# Side-chain substitutions in a minibinder against a RelE-like toxin

The target was the RelE-like cytotoxic translational repressor of a toxin-antitoxin stability system from Pseudomonadota.

Target sequence: METKPITIVEIPAFLTAAGAIWTDEERAELIDYVARNPESGNVIPGTGGVRKLRWGRAGIGKRGGARVIYFYYRTDAPIYMLSAYAKAANVDLTPDQKKQVTKLTAILKEHHAVKGD

Starting binder: MKKILENIAEAVRLLVDFLGFSPEEVVELMDILYKIFPPPEDQKKKYKEGIKYAFEEQIKYYKKKGQNKKAKELKKAYKKFLKQ

Predicted structure:
């Protein structure tokens, strides 16, 4: 039985930020890594599944690792690349910000839920 | 010339046309992301140009295919986004 390929959806905010950080080839490497390792990023508690991942080239990148923000829910739903930052900024969310992010993840989860109505 | 604009337009089309998000859902997702995970300051202009380009291209696409109702819905959602 053949495994189903994971779909990666790159949100416009991610495309803009990532384009400033990486070449297209480097971005493709990141996308492939996340597709193969969807749980490698650490879940941000209270967000419903948003993860942050440090990403650099082999041997740790010159920039000290960029941060990638993505959402992973289930293997039968797309992974959503949400944003990226060139420096390892501390991405601490306030409780209100987590509430807003949970609204975002609820939209994504509901879109891919099995539905009777 | 501007790969990023084309990539953003393809992302919007993927969301509304292939994945079936409503235009309102797409606008809400983008609004939340901009508030919480904003682009770096020096990329905000490019981001806004890309969003404008993407919605305009998708509206043209729907009109070209005779899908005027979808074009209207997308235009309405985008106008609502600009007022937020």
């Amino acid at each position: 039985m053949e495994t189903k390929p994971i779909t990666i959806v790159e949100i416009p905010a991610f495309l803009t930020a990532a384009g400033a950080i990486w070449t297209d080839e480097e971005r493709a490497e990141l996308i492939d890594y996340v597709a193969r390792n969807p749980e490698s990023g650490n879940v941000i508690p209270g967000t419903g599944g948003v993860r942050k991942l440090r990403w650099g080239r082999a041997g740790i990148g010159k920039r000290g690792g960029a941060r990638v923000i993505y959402f992973y829910y289930r293997t039968d739903a797309p992974i959503y690349m949400l944003s990226a930052y060139a420096k390892a900024a501390n991405v601490d969310l306030t409780p209100d910000q987590k509430k807003q992010v949970t609204k975002l993840t609820a939209i994504l989860k509901e879109h891919h839920a099995v539905k009777g109505d | 010339m501007k790969k990023i604009l084309e990539n953003i337009a393809e992302a919007v089309r993927l969301l509304v046309d292939f994945l079936g998000f409503s235009p309102e859902e797409v606008v809400e997702l983008m609004d939340i992301l901009y508030k919480i995970f904003p682009p770096p300051e020096d990329q905000k202009k490019k981001y806004k140009e890309g969003i404008k380009y993407a919605f305009e291209e998708q509206i043209k696409y729907y009109k070209k295919k005779g899908q005027n109702k979808k074009a209207k819905e997308l235009k309405k959602a985008y106008k609502k986004f600009l007022k937020q």

None of these binders was made or assayed; all structures and binding effects are predictions.

## Trial 1: Leu19Gln, Phe21Tyr

Glutamine in place of Leu19, with tyrosine in place of Phe21, weakened predicted binding. Gln19 preserved leucine's contacts. The binder's loop residue Phe21 had rested against target Tyr80, Leu108 and His111; tyrosine hydrogen-bonded to Tyr80 but left Leu108, perhaps a poor exchange for nonpolar packing.

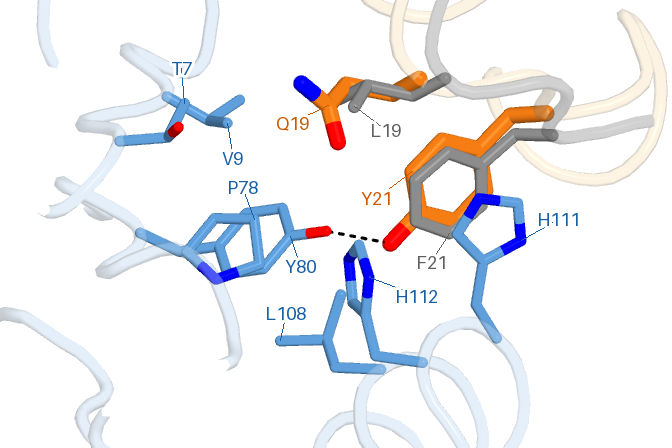
Phe21Tyr and Leu19Gln near target Val9, Tyr80, Leu108 and His111, with old side chains gray, new ones orange and target residues blue. These views use one predicted model apiece and draw its polar contacts as dashes; some don't hold up in repeat predictions, and the text doesn't count them.

## Trial 2: Ile8Met, Ile36Thr, Phe37Met

Methionine in place of Ile8 and Phe37, with threonine in place of Ile36, seemed not to matter for predicted binding. Met8 still touched target Pro12 and Leu15, while Thr36 lost target Gln100. Met37 retained only Ile69 from the ring's broad target patch, but a backbone hydrogen bond to Tyr85 may have compensated.

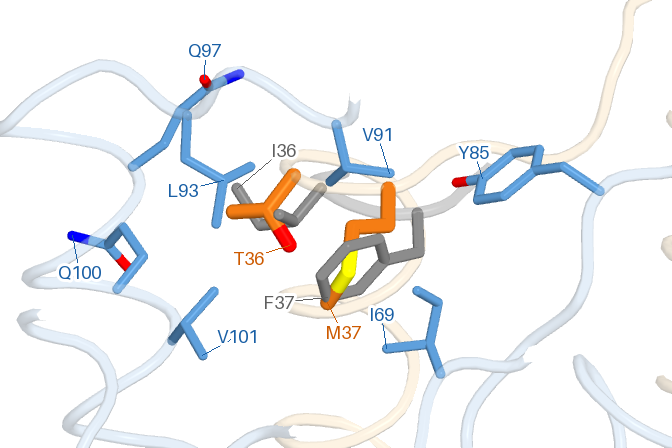
Phe37Met and Ile36Thr near target Ile69, Tyr85, Gln97 and Val101.

## Trial 3: Lys3Asn, Ile32Tyr

With asparagine in place of Lys3 and tyrosine in place of Ile32, predicted binding suffered. Neutral Asn3 forfeited the salt bridge to target Asp24. Tyr32, in the binder's second helix, added target Ile107 to Gln100, Lys103 and Leu104, but neighboring contacts disappeared. Either lost charge or added bulk could have been responsible.

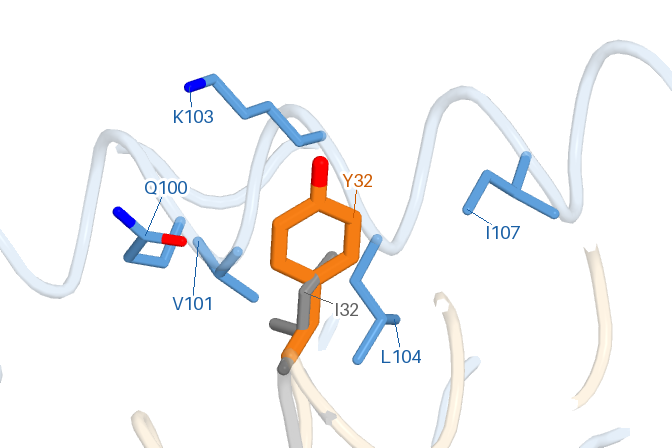
Ile32Tyr near target Gln100, Lys103, Leu104 and Ile107.

## Trial 4: Ile36Val, Gln43Glu

Valine in place of Ile36 and glutamate in place of Gln43 had no clear effect on predicted binding. Valine, smaller but similarly branched, exchanged target Gln100 for Leu93 while keeping Gln97 and Val101. Glu43 lay against target Ala20, as glutamine had.

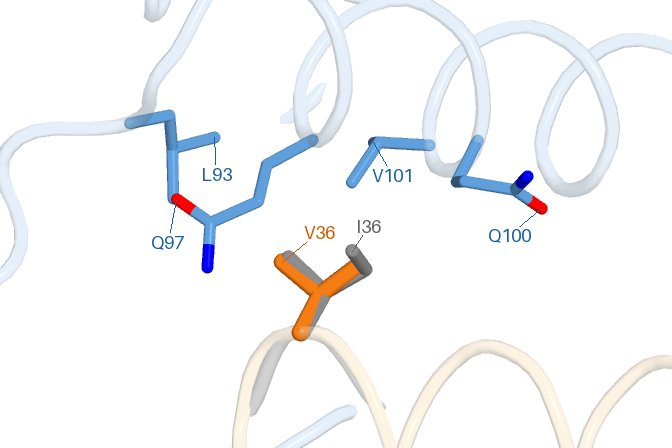
Ile36Val near target Leu93, Gln97, Gln100 and Val101.

## Trial 5: Leu29Phe, Ile32Leu

Phenylalanine in place of Leu29, with leucine in place of Ile32, seemed to hurt predicted binding. Phe29 reached target Ile11 and Tyr80 but left Ile107, and Leu32 lost target Gln100. The binder's first helix also lost contacts with target Leu15 and Asp24, suggesting that the new shapes disturbed its seating.

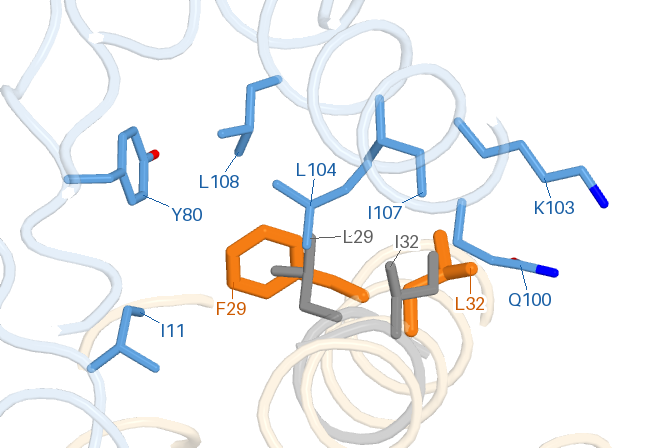
Leu29Phe and Ile32Leu near target Ile11, Tyr80, Leu104 and Leu108.

## Trial 6: Ile4His, Asn7Lys

With histidine in place of Ile4 and lysine in place of Asn7, predicted binding improved. Both original residues, in the first helix, had touched target Leu15. His4 now met target Thr16, and Lys7 formed a salt bridge with target Asp24, despite the like charge of nearby Arg27. That pairing plausibly helped, although neither substitution was tried alone. Both were carried forward in the new running best.

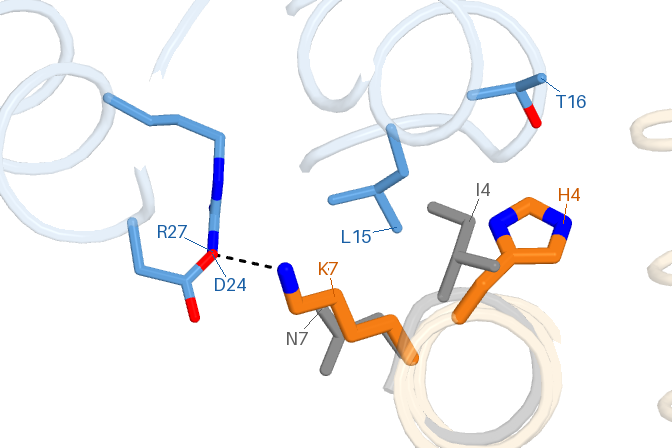
Asn7Lys and Ile4His near target Leu15, Thr16, Asp24 and Arg27.

## Trial 7: Phe21Leu, Ile36Leu, Phe37Ile

Leucine in place of Phe21 and Ile36, with isoleucine in place of Phe37, greatly weakened predicted binding. The binder shifted: position 21 moved to target Ala13, position 36 to Val9 and Tyr80, and position 37 to His111. The Lys7 salt bridge broke. Removing both rings may have cost the shape complementarity that fixed the pose.

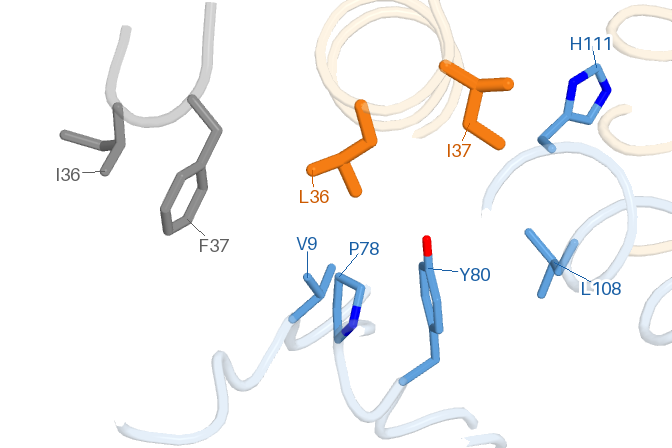
Ile36Leu and Phe37Ile near target Val9, Tyr80 and His111, with the old binder laid onto the new pose.

## Trial 8: His4Asn, Leu15Arg, Phe37Lys

Asparagine in place of His4, arginine in place of Leu15 and lysine in place of Phe37 seemed to hurt predicted binding severely. No reliable bound arrangement emerged. The binder's Leu15 had touched target Ile11, and Phe37 had covered target Ile69, Tyr85 and Leu93; charges were probably ill suited to such hydrophobic surroundings.

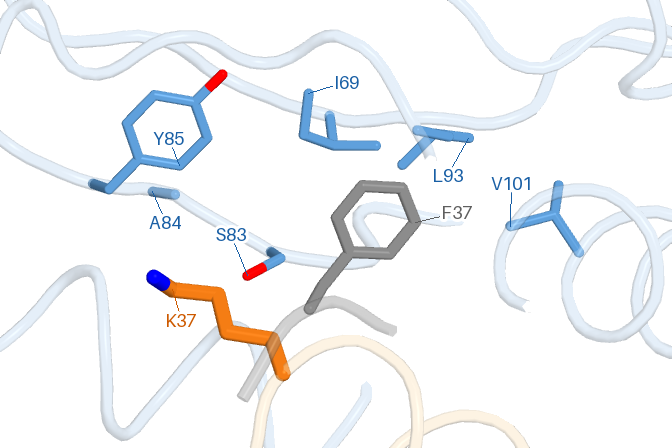
Phe37Lys with target Ile69, Tyr85, Leu93 and Val101.

## Trial 9: Tyr47Asn, Ile51Val

With asparagine in place of Tyr47 and valine in place of Ile51, predicted binding suffered. Tyr47, in the third helix, had spanned target Pro12, Ala13 and Thr16. Asparagine reached only Thr16, and its hydrogen bond there apparently did not replace the ring's coverage. Val51 kept isoleucine's contact with Pro12.

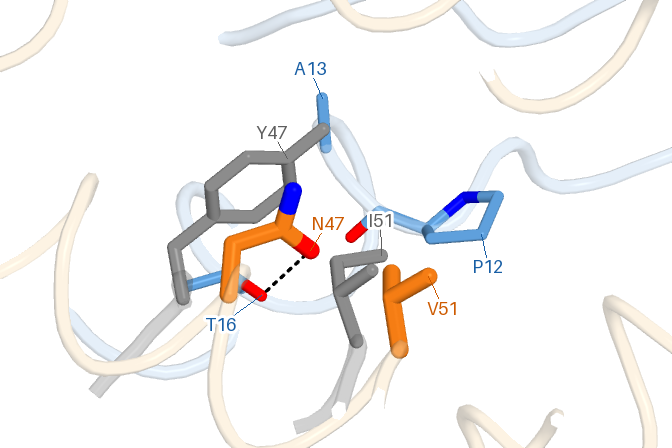
Tyr47Asn and Ile51Val near target Pro12, Ala13 and Thr16.

## Trial 10: Ile32Phe, Phe37Ile, Tyr47Phe

Phenylalanine in place of Ile32 and Tyr47, with isoleucine in place of Phe37, greatly weakened predicted binding. Phe47 preserved tyrosine's contacts, directing suspicion elsewhere. Ile37 touched only target Tyr85, Phe32 exchanged target Lys103 for Val101, and the binder's Glu28 lost its salt bridge to Lys103.

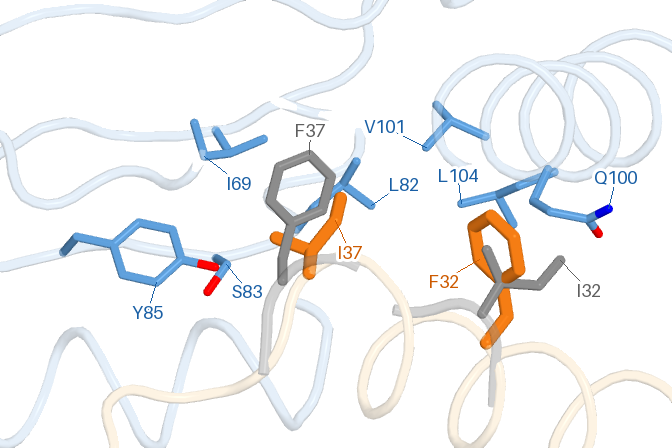
Phe37Ile and Ile32Phe near target Ile69, Tyr85, Val101 and Leu104.

## Trial 11: Ala11Ser, Tyr47Asn

Serine in place of Ala11, with asparagine in place of Tyr47, seemed to hurt predicted binding. Ser11 stayed against target Pro12 and hydrogen-bonded to the backbone of target Glu10. Asn47 again abandoned Pro12 and Ala13, making the missing ring the likelier cause.

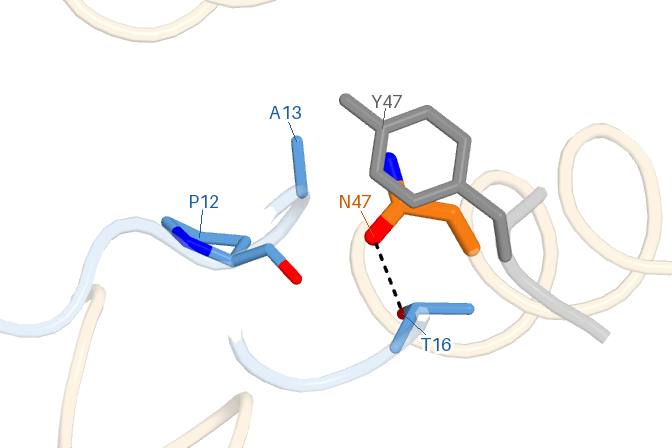
Tyr47Asn near target Pro12, Ala13 and Thr16.

## Trial 12: Ile8Val, Ile32Met

With valine in place of Ile8 and methionine in place of Ile32, predicted binding suffered badly. Val8 retained target Pro12 and Leu15, whereas Met32 lost target Gln100, and the binder's Phe21 left target Tyr80. Flexible methionine may have braced the interface less well, but these modest changes did not explain so large a decline.

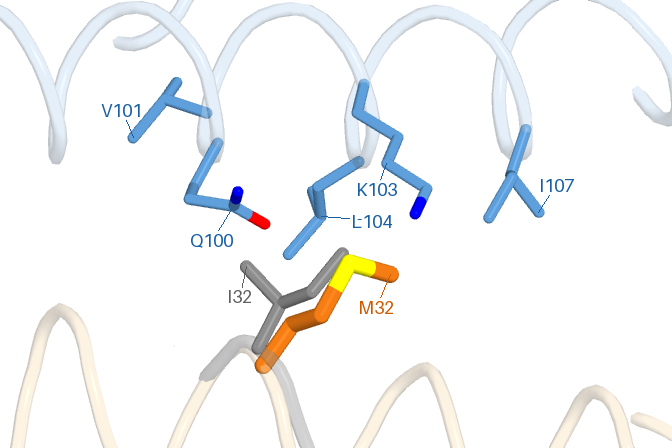
Ile32Met near target Gln100, Lys103 and Leu104.

## Trial 13: Met1Asn, Glu25Asp, Leu33Val

Asparagine in place of Met1, aspartate in place of Glu25 and valine in place of Leu33 improved predicted binding. Position 1 had no lasting target contact before or after, and Asp25 stayed against target Ile107. Val33 added target Ile11 to Leu82 and Leu104. The binder's Phe21 gained target Ile107 and Phe37 gained a backbone hydrogen bond to target Ser83, though Leu15 and Leu29 of the binder lost contacts. Shorter side chains may have let the second helix settle better, but no substitution was isolated. All three entered the running best.

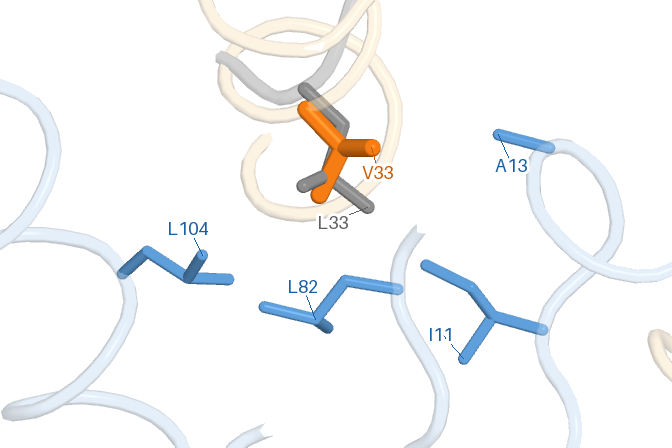
Leu33Val near target Ile11, Leu82 and Leu104.

## Trial 14: Lys3Thr, Ala11Ser

Threonine in place of Lys3, with serine in place of Ala11, seemed not to matter for predicted binding. Lys3 no longer held the target in the running best, and neither did threonine. Ser11 again hydrogen-bonded to the backbone of target Glu10, without evident benefit.

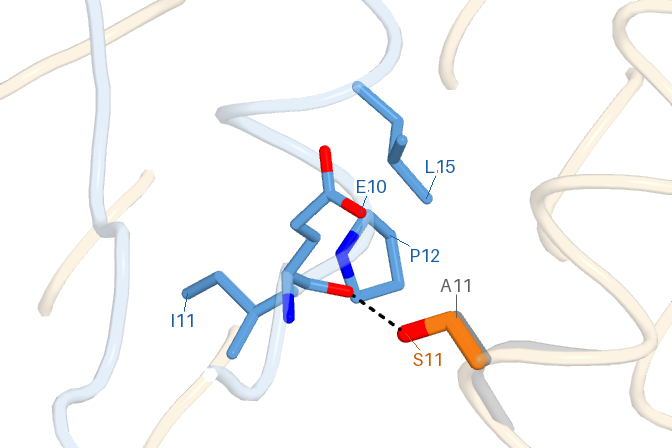
Ala11Ser near target Glu10 and Pro12.

## Trial 15: Ala11Ser, Tyr47Asn

With serine in place of Ala11 and asparagine in place of Tyr47, now on the updated running best, predicted binding suffered badly. Ser11 behaved as before, while Asn47 touched only target Thr16, this time without a hydrogen bond. Because serine had been tolerated in trial 14, the lost ring was the probable cause.

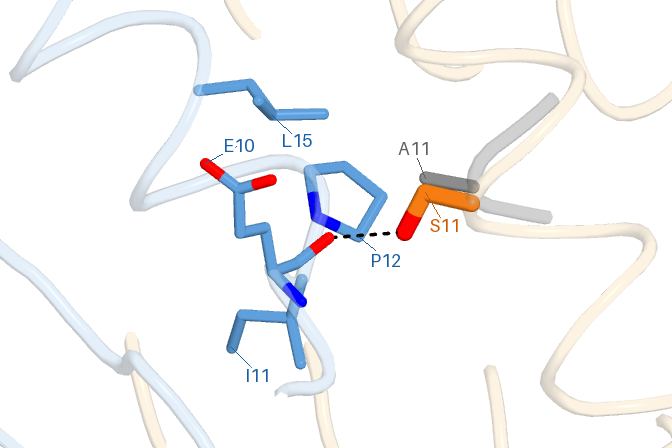
Ala11Ser near target Glu10, Ile11, Pro12 and Leu15.

## Trial 16: Leu19Gln, Met30Leu, Ile36Val

Glutamine in place of Leu19, leucine in place of Met30 and valine in place of Ile36 had no clear effect on predicted binding. Leu30 stayed against target Pro12, and Val36 gave up only target Gln100. Gln19 retained target Val9 and the backbone hydrogen bond to His111. Its tolerance here pointed to Tyr21 as the likelier liability in trial 1.

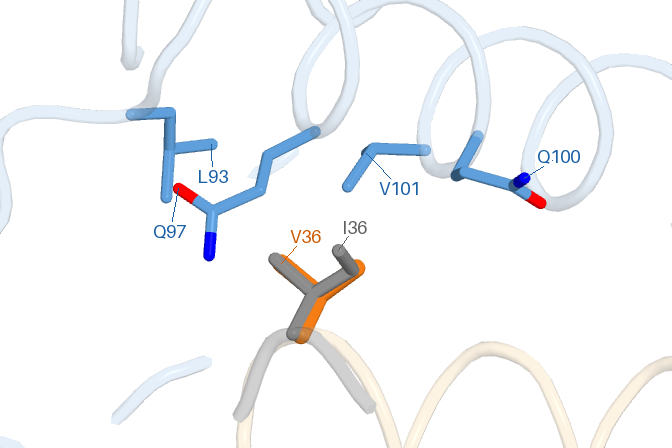
Ile36Val near target Leu93, Gln97, Gln100 and Val101.

## The resulting design

The best design overall came from trial 13 and carried Asn1, His4, Lys7, Asp25 and Val33. Its interface was confidently modelled, and its predicted binding was far better than the starting binder's.

Final binder: NKKHLEKIAEAVRLLVDFLGFSPEDVVELMDIVYKIFPPPEDQKKKYKEGIKYAFEEQIKYYKKKGQNKKAKELKKAYKKFLKQ

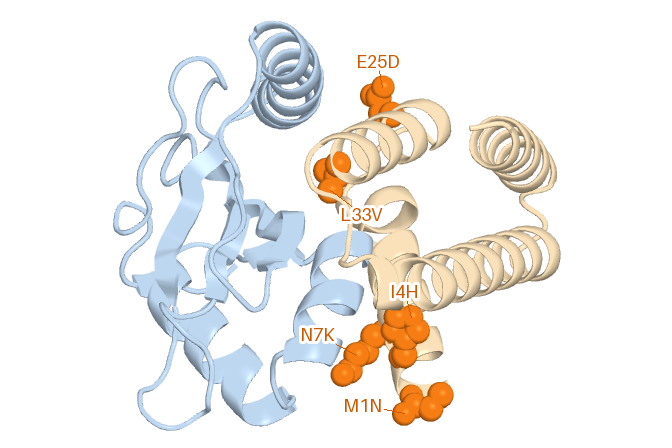
The whole final complex, with the target pale blue, the binder pale orange and side chains that differ from the start as orange spheres.

## What the target wants from a binder

Since substitutions came in groups, preferences at single positions remain inferences. The predictions favored aromatic rings at three binder positions: Phe21 against target Tyr80, Ile107, Leu108 and His111; Phe37 against Ile69, Leu93 and Val101, with backbone hydrogen bonds to Ser83 and Tyr85; and Tyr47 across Pro12, Ala13 and Thr16. Methionine was tolerated at 37.

Along the binder's second helix, they favored branched aliphatic side chains: isoleucine at 32, where every replacement accompanied a decline, valine at 33 alongside Asp25, and isoleucine or valine at 36, where threonine also passed. In the first helix, they favored Lys7 opposite target Asp24, together with His4. Binder positions 11, 19, 30 and 43 accepted the replacements tried in at least one combination.

The predictions argued against charges at binder positions 15 and 37, isoleucine at 37, extra bulk at 29 and 32, and surrendering a ring's nonpolar packing for a hydrogen bond at 21 or 47.